Substitutions in a minibinder against a DUF1579 domain-containing protein

The target is a DUF1579 domain-containing protein from Actinomycetota, or possibly one domain of it: MPARVVKVAAGVEETDRPVPVRDDRHQALAVLIGNWINQGETAGGDPILTSDVYEWAPGGFFVVHTAFGKIGEAGVGGVEMIGVDGDGYLSTFYDSFGNVHQSRFEIDGTELRWIGERTRCTVTLADNGTTQLGRHESSADGVTWSPSMTVTLRKTA

The starting design is a 64-residue minibinder: SFNDLSKKELLNLREGVQEQLATLEKMLKKVPADSPEAKLIIATMQSFTNQYESNVAPALKQFD

In silico complex, binder last:
């Protein structure tokens, strides 16, 4: 469910709806913020190279992630939005092939997890948060999981 | 640093962003010009162009 914005400047009455407030859950997403070079390999041996940027959306409630590059000979890209959702986080990723991927997103110390129905990714943060070591898995049936990609993101800014 | 990538790698990033921009341009032609969808597409194209011009294009100049 998208967040509702209370119109304070127009408001004669401010008490009818909750006003979202940034807190530690939002600030925890800062571990992603930056410009990253993503390199790796698919399980089939295709090289992966993308430019990945994570930045705060206006207001600081959501992280926007944009990416472009190549996997093997295929051009790839996408846009992802990450934010607080209920007791956790929701990631929605729009890929360059026309698919929408929703995942639960989790932060557990230096481990980050994207958990979707048919795809999942575990990232270990290293080098004082300047390196992400990512292991992607996929499943055709949601029960049997196989490695799909292994990647390293290195922060450039 | 993008300067640490090989020429081939940088050219792959250039090709990647060109493909994404071409896709976005086609999408833009299919929506009303003053729509919220058009504004989002234009903003995304501007972001990709800025990332290319800021990071990839300067690094490619090492090989001129």
């Amino acid at each position: 469910m998208p967040a509702r914005v209370v119109k304070v400047a127009a408001g004669v009455e401010e008490t009818d709806r909750p006003v979202p407030v940034r807190d530690d859950r939002h600030q925890a997403l800062a571990v992603l913020i930056g410009n990253w070079i993503n390199q790796g390999e698919t399980a089939g041996g295709d090289p992966i190279l993308t430019s990945d940027v994570y930045e705060w959306a206006p207001g600081g409630f959501f992280v926007v992630h944009t990416a472009f590059g190549k996997i093997g000979e295929a051009g790839v890209g996408g846009v992802e939005m990450i934010g607080v959702d209920g007791d956790g986080y929701l990631s929605t990723f729009y890929d360059s092939f026309g698919n929408v991927h929703q995942s639960r997103f989790e932060i557990d110390g230096t481990e980050l997890r994207w958990i979707g129905e048919r795809t999942r990714c575990t990232v270990t943060l290293a080098d004082n948060g300047t390196t992400q070591l990512g292991r992607h898995e996929s499943s055709a049936d949601g029960v049997t999981w196989s490695p799909s990609m292994t990647v390293t993101l290195r922060k450039t800014a | 640093s993008f300067n640490d990538l090989s020429k081939k790698e940088l050219l792959n990033l250039r090709e990647g962003v060109q493909e994404q921009l071409a896709t976005l341009e086609k999408m833009l032609k299919k929506v009303p010009a003053d729509s919220p969808e058009a504004k989002l597409i234009i903003a995304t194209m501007q972001s990709f162009t800025n990332q290319y011009e800021s990071n990839v294009a300067p690094a490619l100049k090492q090989f001129d």

The site consists mostly of the target's β-strands, bordered by loops, and the binder meets it with two helices and an N-terminal loop. All structures and binding effects here are computed, not measured. Target residues are always introduced as such; all others are the binder's. Each mutant is built on and compared with the current lead, the best design so far, and only improvements are carried forward.

V56Y replaces a helix 2 valine that only grazes target F68. The mutant's predicted affinity sinks below that of the starting design. Y56 lies against target I37, S51 and F68 and hydrogen-bonds to that serine, which F2 no longer touches. The tyrosine may be crowding out a useful neighbour.

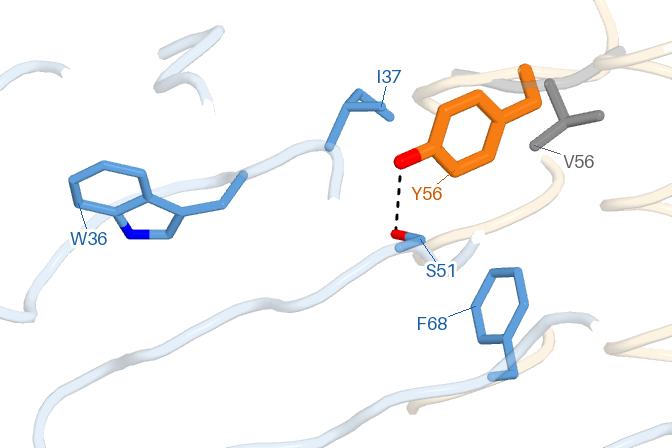
V56Y beside target I37, S51 and F68, with the old side chain gray, the new one orange and target residues blue. In every panel, a dashed line is a polar contact in that particular model; only those that persist from model to model count as bonds in the text.

L13H changes a helix 1 leucine resting on target L49, T50 and F68. When it is introduced, predicted binding declines sharply. The mutant cannot be placed reliably on the target, perhaps because polar histidine suits this largely hydrophobic patch poorly.

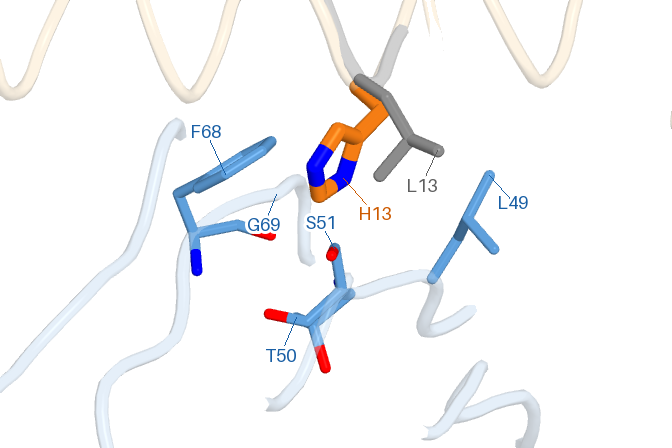
L13H overlaid on the earlier pose, near target L49, T50 and F68.

F2Y and L5G alter the N-terminal loop, where both original residues touch target I37 and F2 also meets target S51. The computed outcome is a large loss. No dependable pose emerges. Glycine removes a hydrophobic side chain and tyrosine adds a hydroxyl, and either could be responsible.

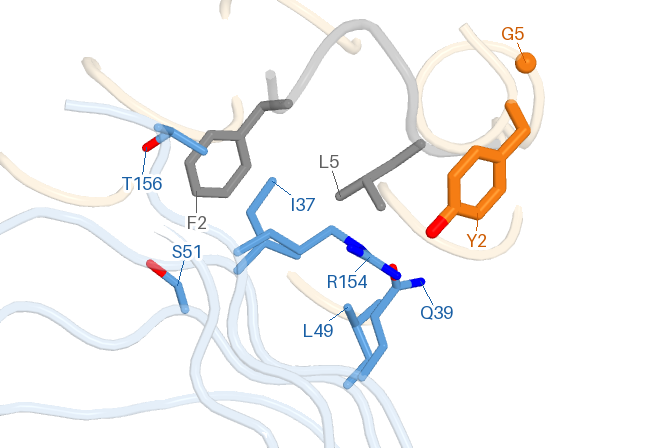
F2Y and L5G overlaid on the earlier pose, near target I37 and S51.

N12E changes a helix 1 residue that brushes target K70, while Q51F replaces a helix 2 glutamine that touches target V53 and F68 and hydrogen-bonds to target T66. After both, predicted affinity is much lower. The pose is uncertain, but phenylalanine cannot make glutamine's side-chain hydrogen bond, which may contribute.

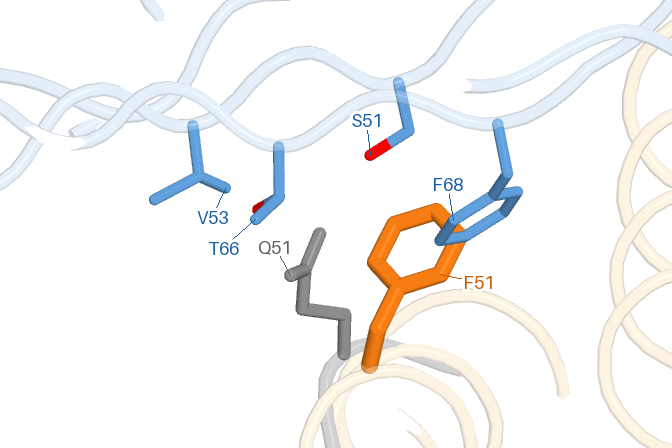
Q51F overlaid on the earlier pose, near target V53, T66 and F68.

L5I swaps the loop leucine on target I37 for its isomer. In this model, it appears to leave the binder far worse at binding. I5 still touches target I37, and helix 2 even gains contacts, so the contacts do not explain the loss.

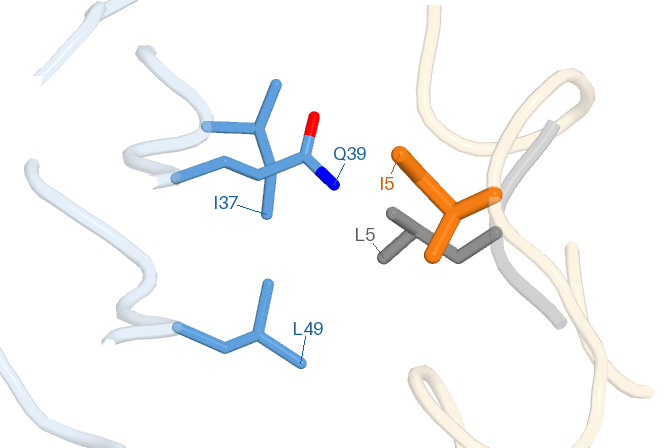
L5I beside target I37, Q39 and L49.

N12W and F48W replace the asparagine near target K70 and a helix 2 phenylalanine lying across target T66, A67 and F68. Predicted binding worsens greatly. W12 spreads over target P47, L49, K70 and G72, while W48 loses target T66. Either bulky ring may fit badly, despite the added contacts.

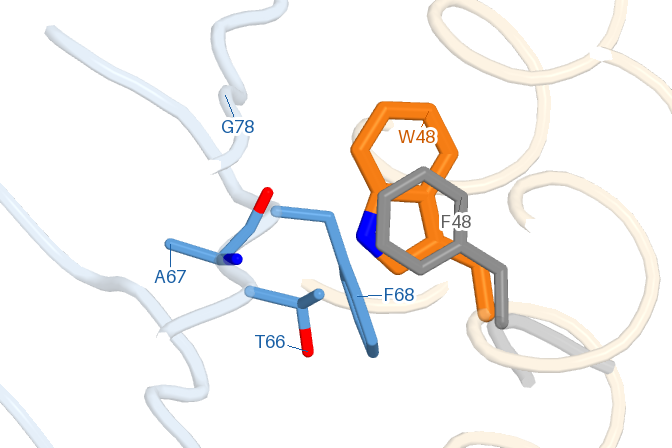
F48W beside target T66, A67 and F68.

Q51F now comes alone, removing the glutamine bonded to target T66. The mutant's predicted affinity falls far below the current lead's. Again there is no reliable pose, so the damage does not require N12E. The ring probably sacrifices hydrogen bonding and may also be too large.

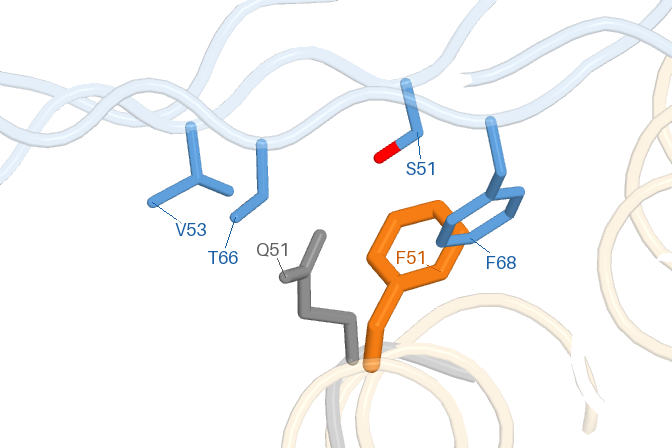
Q51F overlaid on the earlier pose, near target S51, V53 and T66.

N12I and N55L replace the asparagine grazing target K70 and one in helix 2 with no lasting contact. When they are introduced, modelled binding improves, and this mutant becomes the current lead. I12 rests on target L49 and K70, and L55 on target N35. Added nonpolar packing probably helps, though neither substitution can be credited alone.

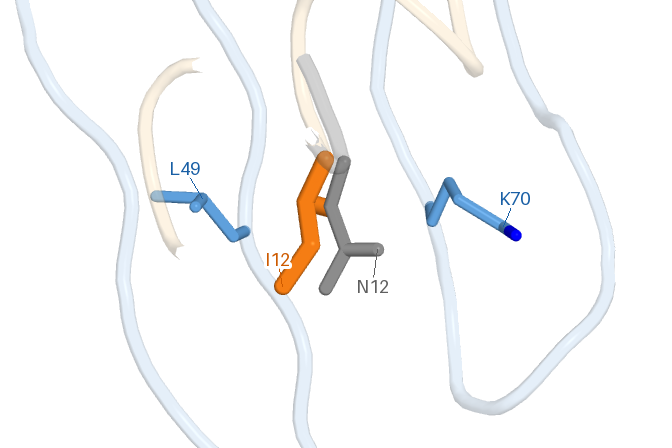
N12I beside target L49 and K70.

S47R lengthens a helix 2 residue that just reaches target T66. The predicted outcome is an improvement, and R47 joins the current lead. It forms a salt bridge with target E55, hydrogen-bonds to target T66 and lies along target T66 and V79. Arginine seems suited to spanning this surface and delivering a positive charge to the glutamate.

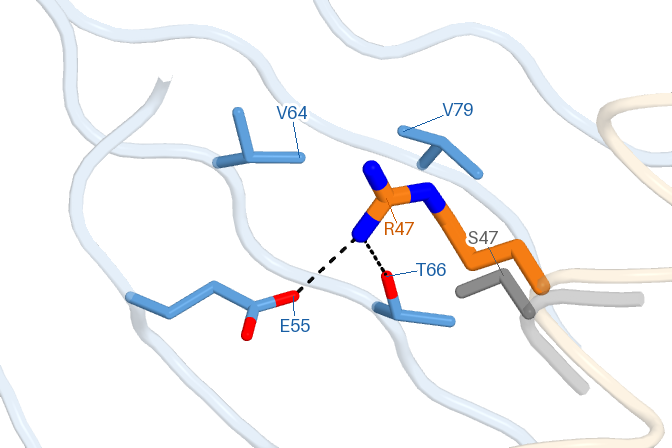
S47R beside target E55, T66 and V79.

Q51M replaces a glutamine that now hydrogen-bonds to the backbone of target S51 and T66 and to that serine's side chain. After the substitution, computed affinity is much lower. Methionine still fits against target S51, V53, T66 and F68 but makes none of those bonds. Together with Q51F, this suggests that packing cannot replace the amide.

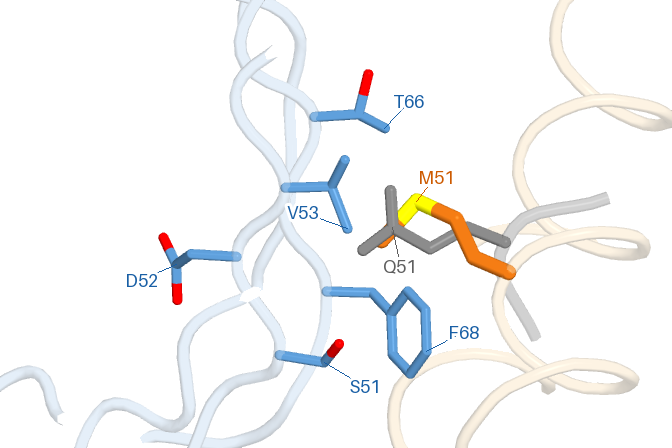
Q51M beside target S51, V53, T66 and F68.

G16T and Q20I alter helix 1, where G16 skims target G69 and K70, and Q20 touches target G77 and hydrogen-bonds to target S96 and the backbone of target V76. In this model, the pair leaves the binder far worse at binding. T16 bonds to the backbone of target G69 and both new residues meet target F68, but the binder shifts, and E19 and R47 lose hydrogen bonds. Added bulk at a close approach may be displacing it.

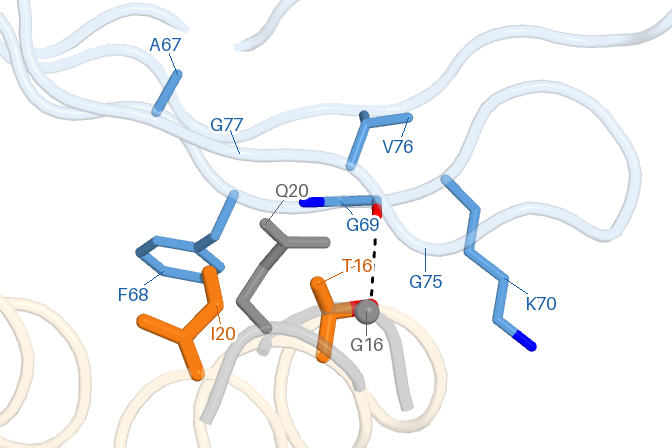
G16T and Q20I beside target F68, G69, V76 and G77.

E19D shortens a helix 1 glutamate that forms a salt bridge with target K70 and bonds to the backbone of target G75. Predicted binding roughly holds, and E19 stays. D19 merely touches target G75, suggesting that those polar links add little, perhaps because water competes for them.

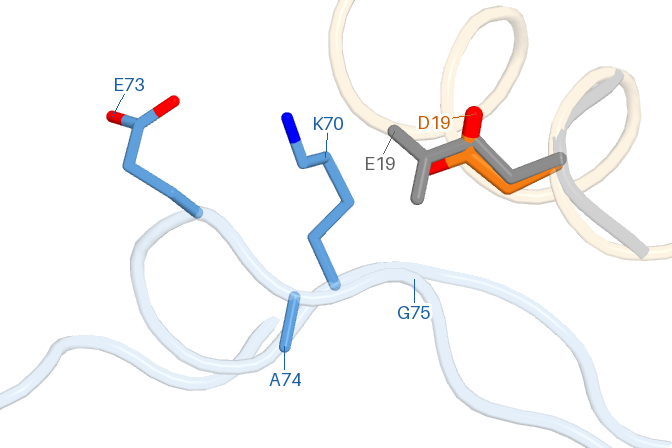
E19D beside target K70 and G75.

R47P and F48N replace the arginine paired with target E55 and the ring on target T66, F68 and G78. The mutant's affinity is expected to sink far below the current lead's. Its placement is unresolved. Proline may distort helix 2, and asparagine gives up a broad nonpolar surface.

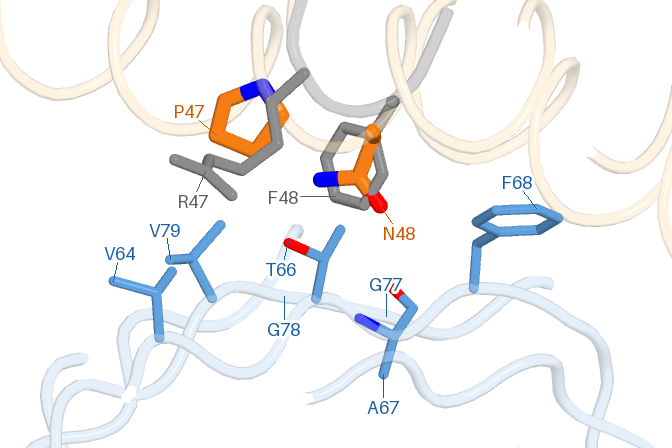
R47P and F48N near target T66, F68, G78 and V79.

I12R and L24N change the isoleucine on target L49 and K70 and a helix 1 leucine without a stable partner. When they are introduced, modelled binding holds about steady, and neither is kept. R12 loses target L49 but bonds to the backbone of target G72, possibly an even trade, while N24 only brushes target S96.

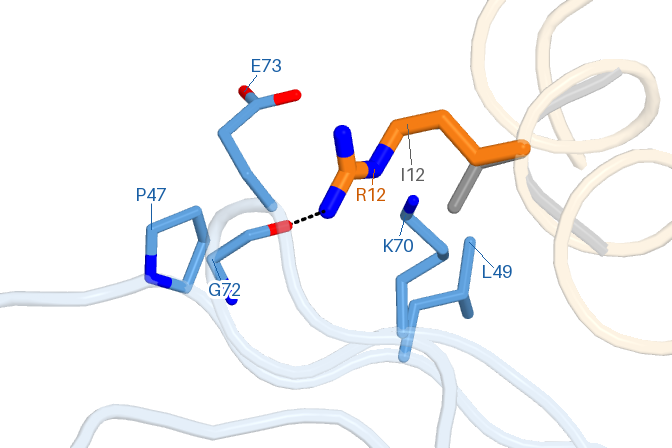
I12R beside target L49, K70 and G72.

Q20G removes the side chain meeting target V76, G77 and S96, and L55N reverts the leucine on target N35. The predicted outcome is essentially no change, so the current lead stands. G20 has no lasting contact and N55 only faint ones, but T44, R47 and F48 gain packing that may compensate. Q20 seems dispensable here, which casts suspicion on G16T or the incoming isoleucine in the earlier pair.

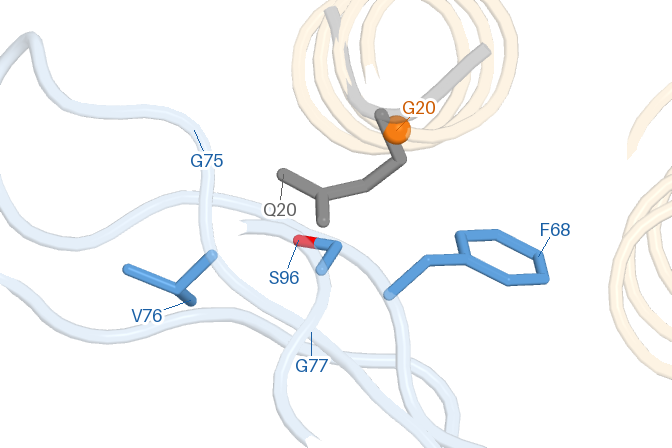
Q20G beside target V76, G77 and S96.

F2I replaces the ring on target I37, S51 and T156, and Q20H the glutamine bonded to target V76 and S96. After both, predicted affinity is lower. I2 keeps only target I37, and H20 only target G77. Since losing Q20 can be tolerated, the smaller side chain at position 2 is a plausible cause, though histidine may carry its own cost.

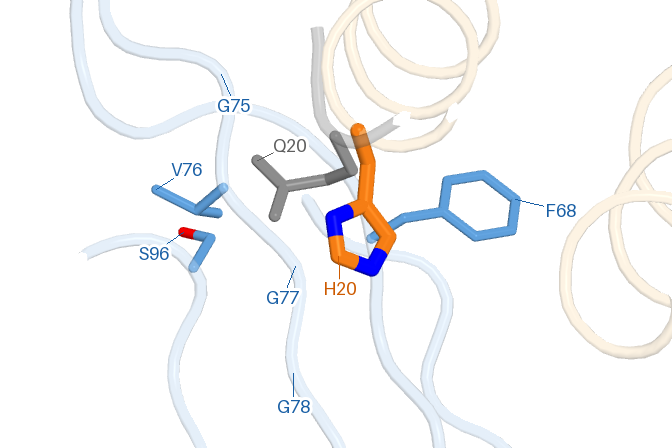
Q20H beside target V76, G77 and S96.

V17L and T23I enlarge helix 1 residues touching target F68 and F97, respectively. In this model, they leave the binder much worse at binding. Both keep their partners, while Q20 loses its bond to the backbone of target V76. Crowding is possible, but the contacts hardly explain so large a loss.

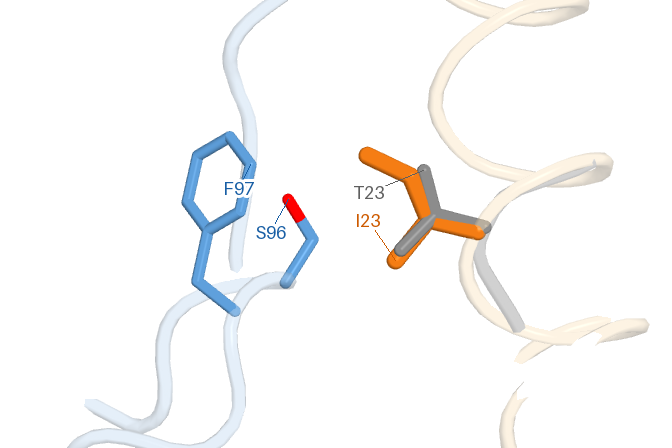
T23I beside target S96 and F97.

L13K and F48I replace the leucine now on target L49, T50 and S51 and the ring on target T66, F68 and G78. Computed binding worsens severely. No trustworthy pose results. Burying a charge, losing the flat ring, or both could be responsible.

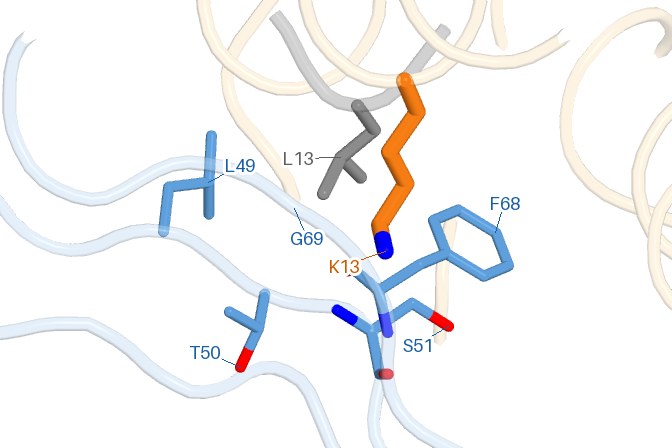
L13K overlaid on the earlier pose, near target L49, T50 and S51.

M27R changes a helix 1 methionine that grazes target S96, and L40F a helix 2 leucine with no persistent contact. The mutant's predicted affinity rises above the current lead's, and both are kept. R27 bonds to the backbone of target S96 and lies against target F97, while F40 meets target Y94. Extending the interface around this loop probably helps, though each substitution's share is unknown.

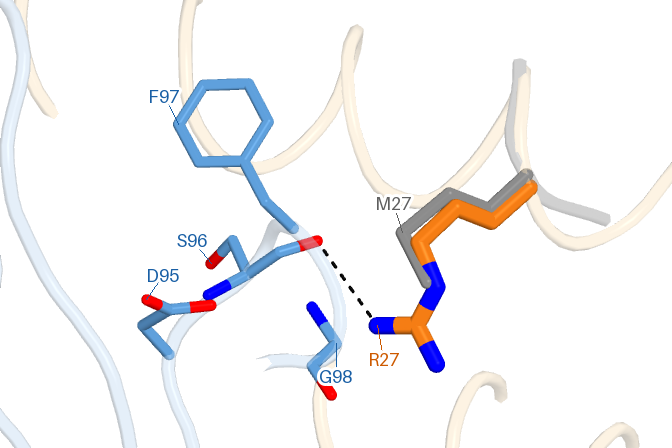
M27R beside target S96 and F97.

The best design overall carries N12I, M27R, L40F, S47R and N55L and is predicted to bind far better than the start: SFNDLSKKELLILREGVQEQLATLEKRLKKVPADSPEAKFIIATMQRFTNQYESLVAPALKQFD

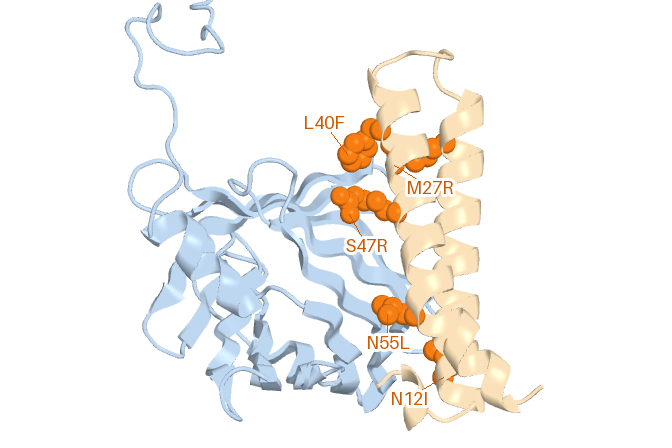
The final complex, with the target pale blue, the binder pale orange and side chains that differ from the start as orange spheres.

Against this target, the predictions favor closely fitted hydrophobic side chains around a hydrogen-bonding glutamine. F2 and L5 cover target I37, L13 sits on target L49 and T50, and V17 and F48 meet target F68, while Q51 bonds to target S51 and T66. Single substitutions support keeping L5, L13 and Q51; the evidence for F2, V17 and F48 comes from pairs.

Around this core, they favor arginine at 47 to reach target E55 and, as pairs, aliphatic residues at 12 and 55, and R27 with F40 near target Y94, S96 and F97. Positions 12, 19, 20, 24 and 55 appear to tolerate some change. The predictions argue against polar or charged residues at 13, nonpolar replacements at 51, isoleucine at 5 and tyrosine at 56, and, less certainly, against replacing F48, putting proline in helix 2 or adding bulk at 16, 17 and 23.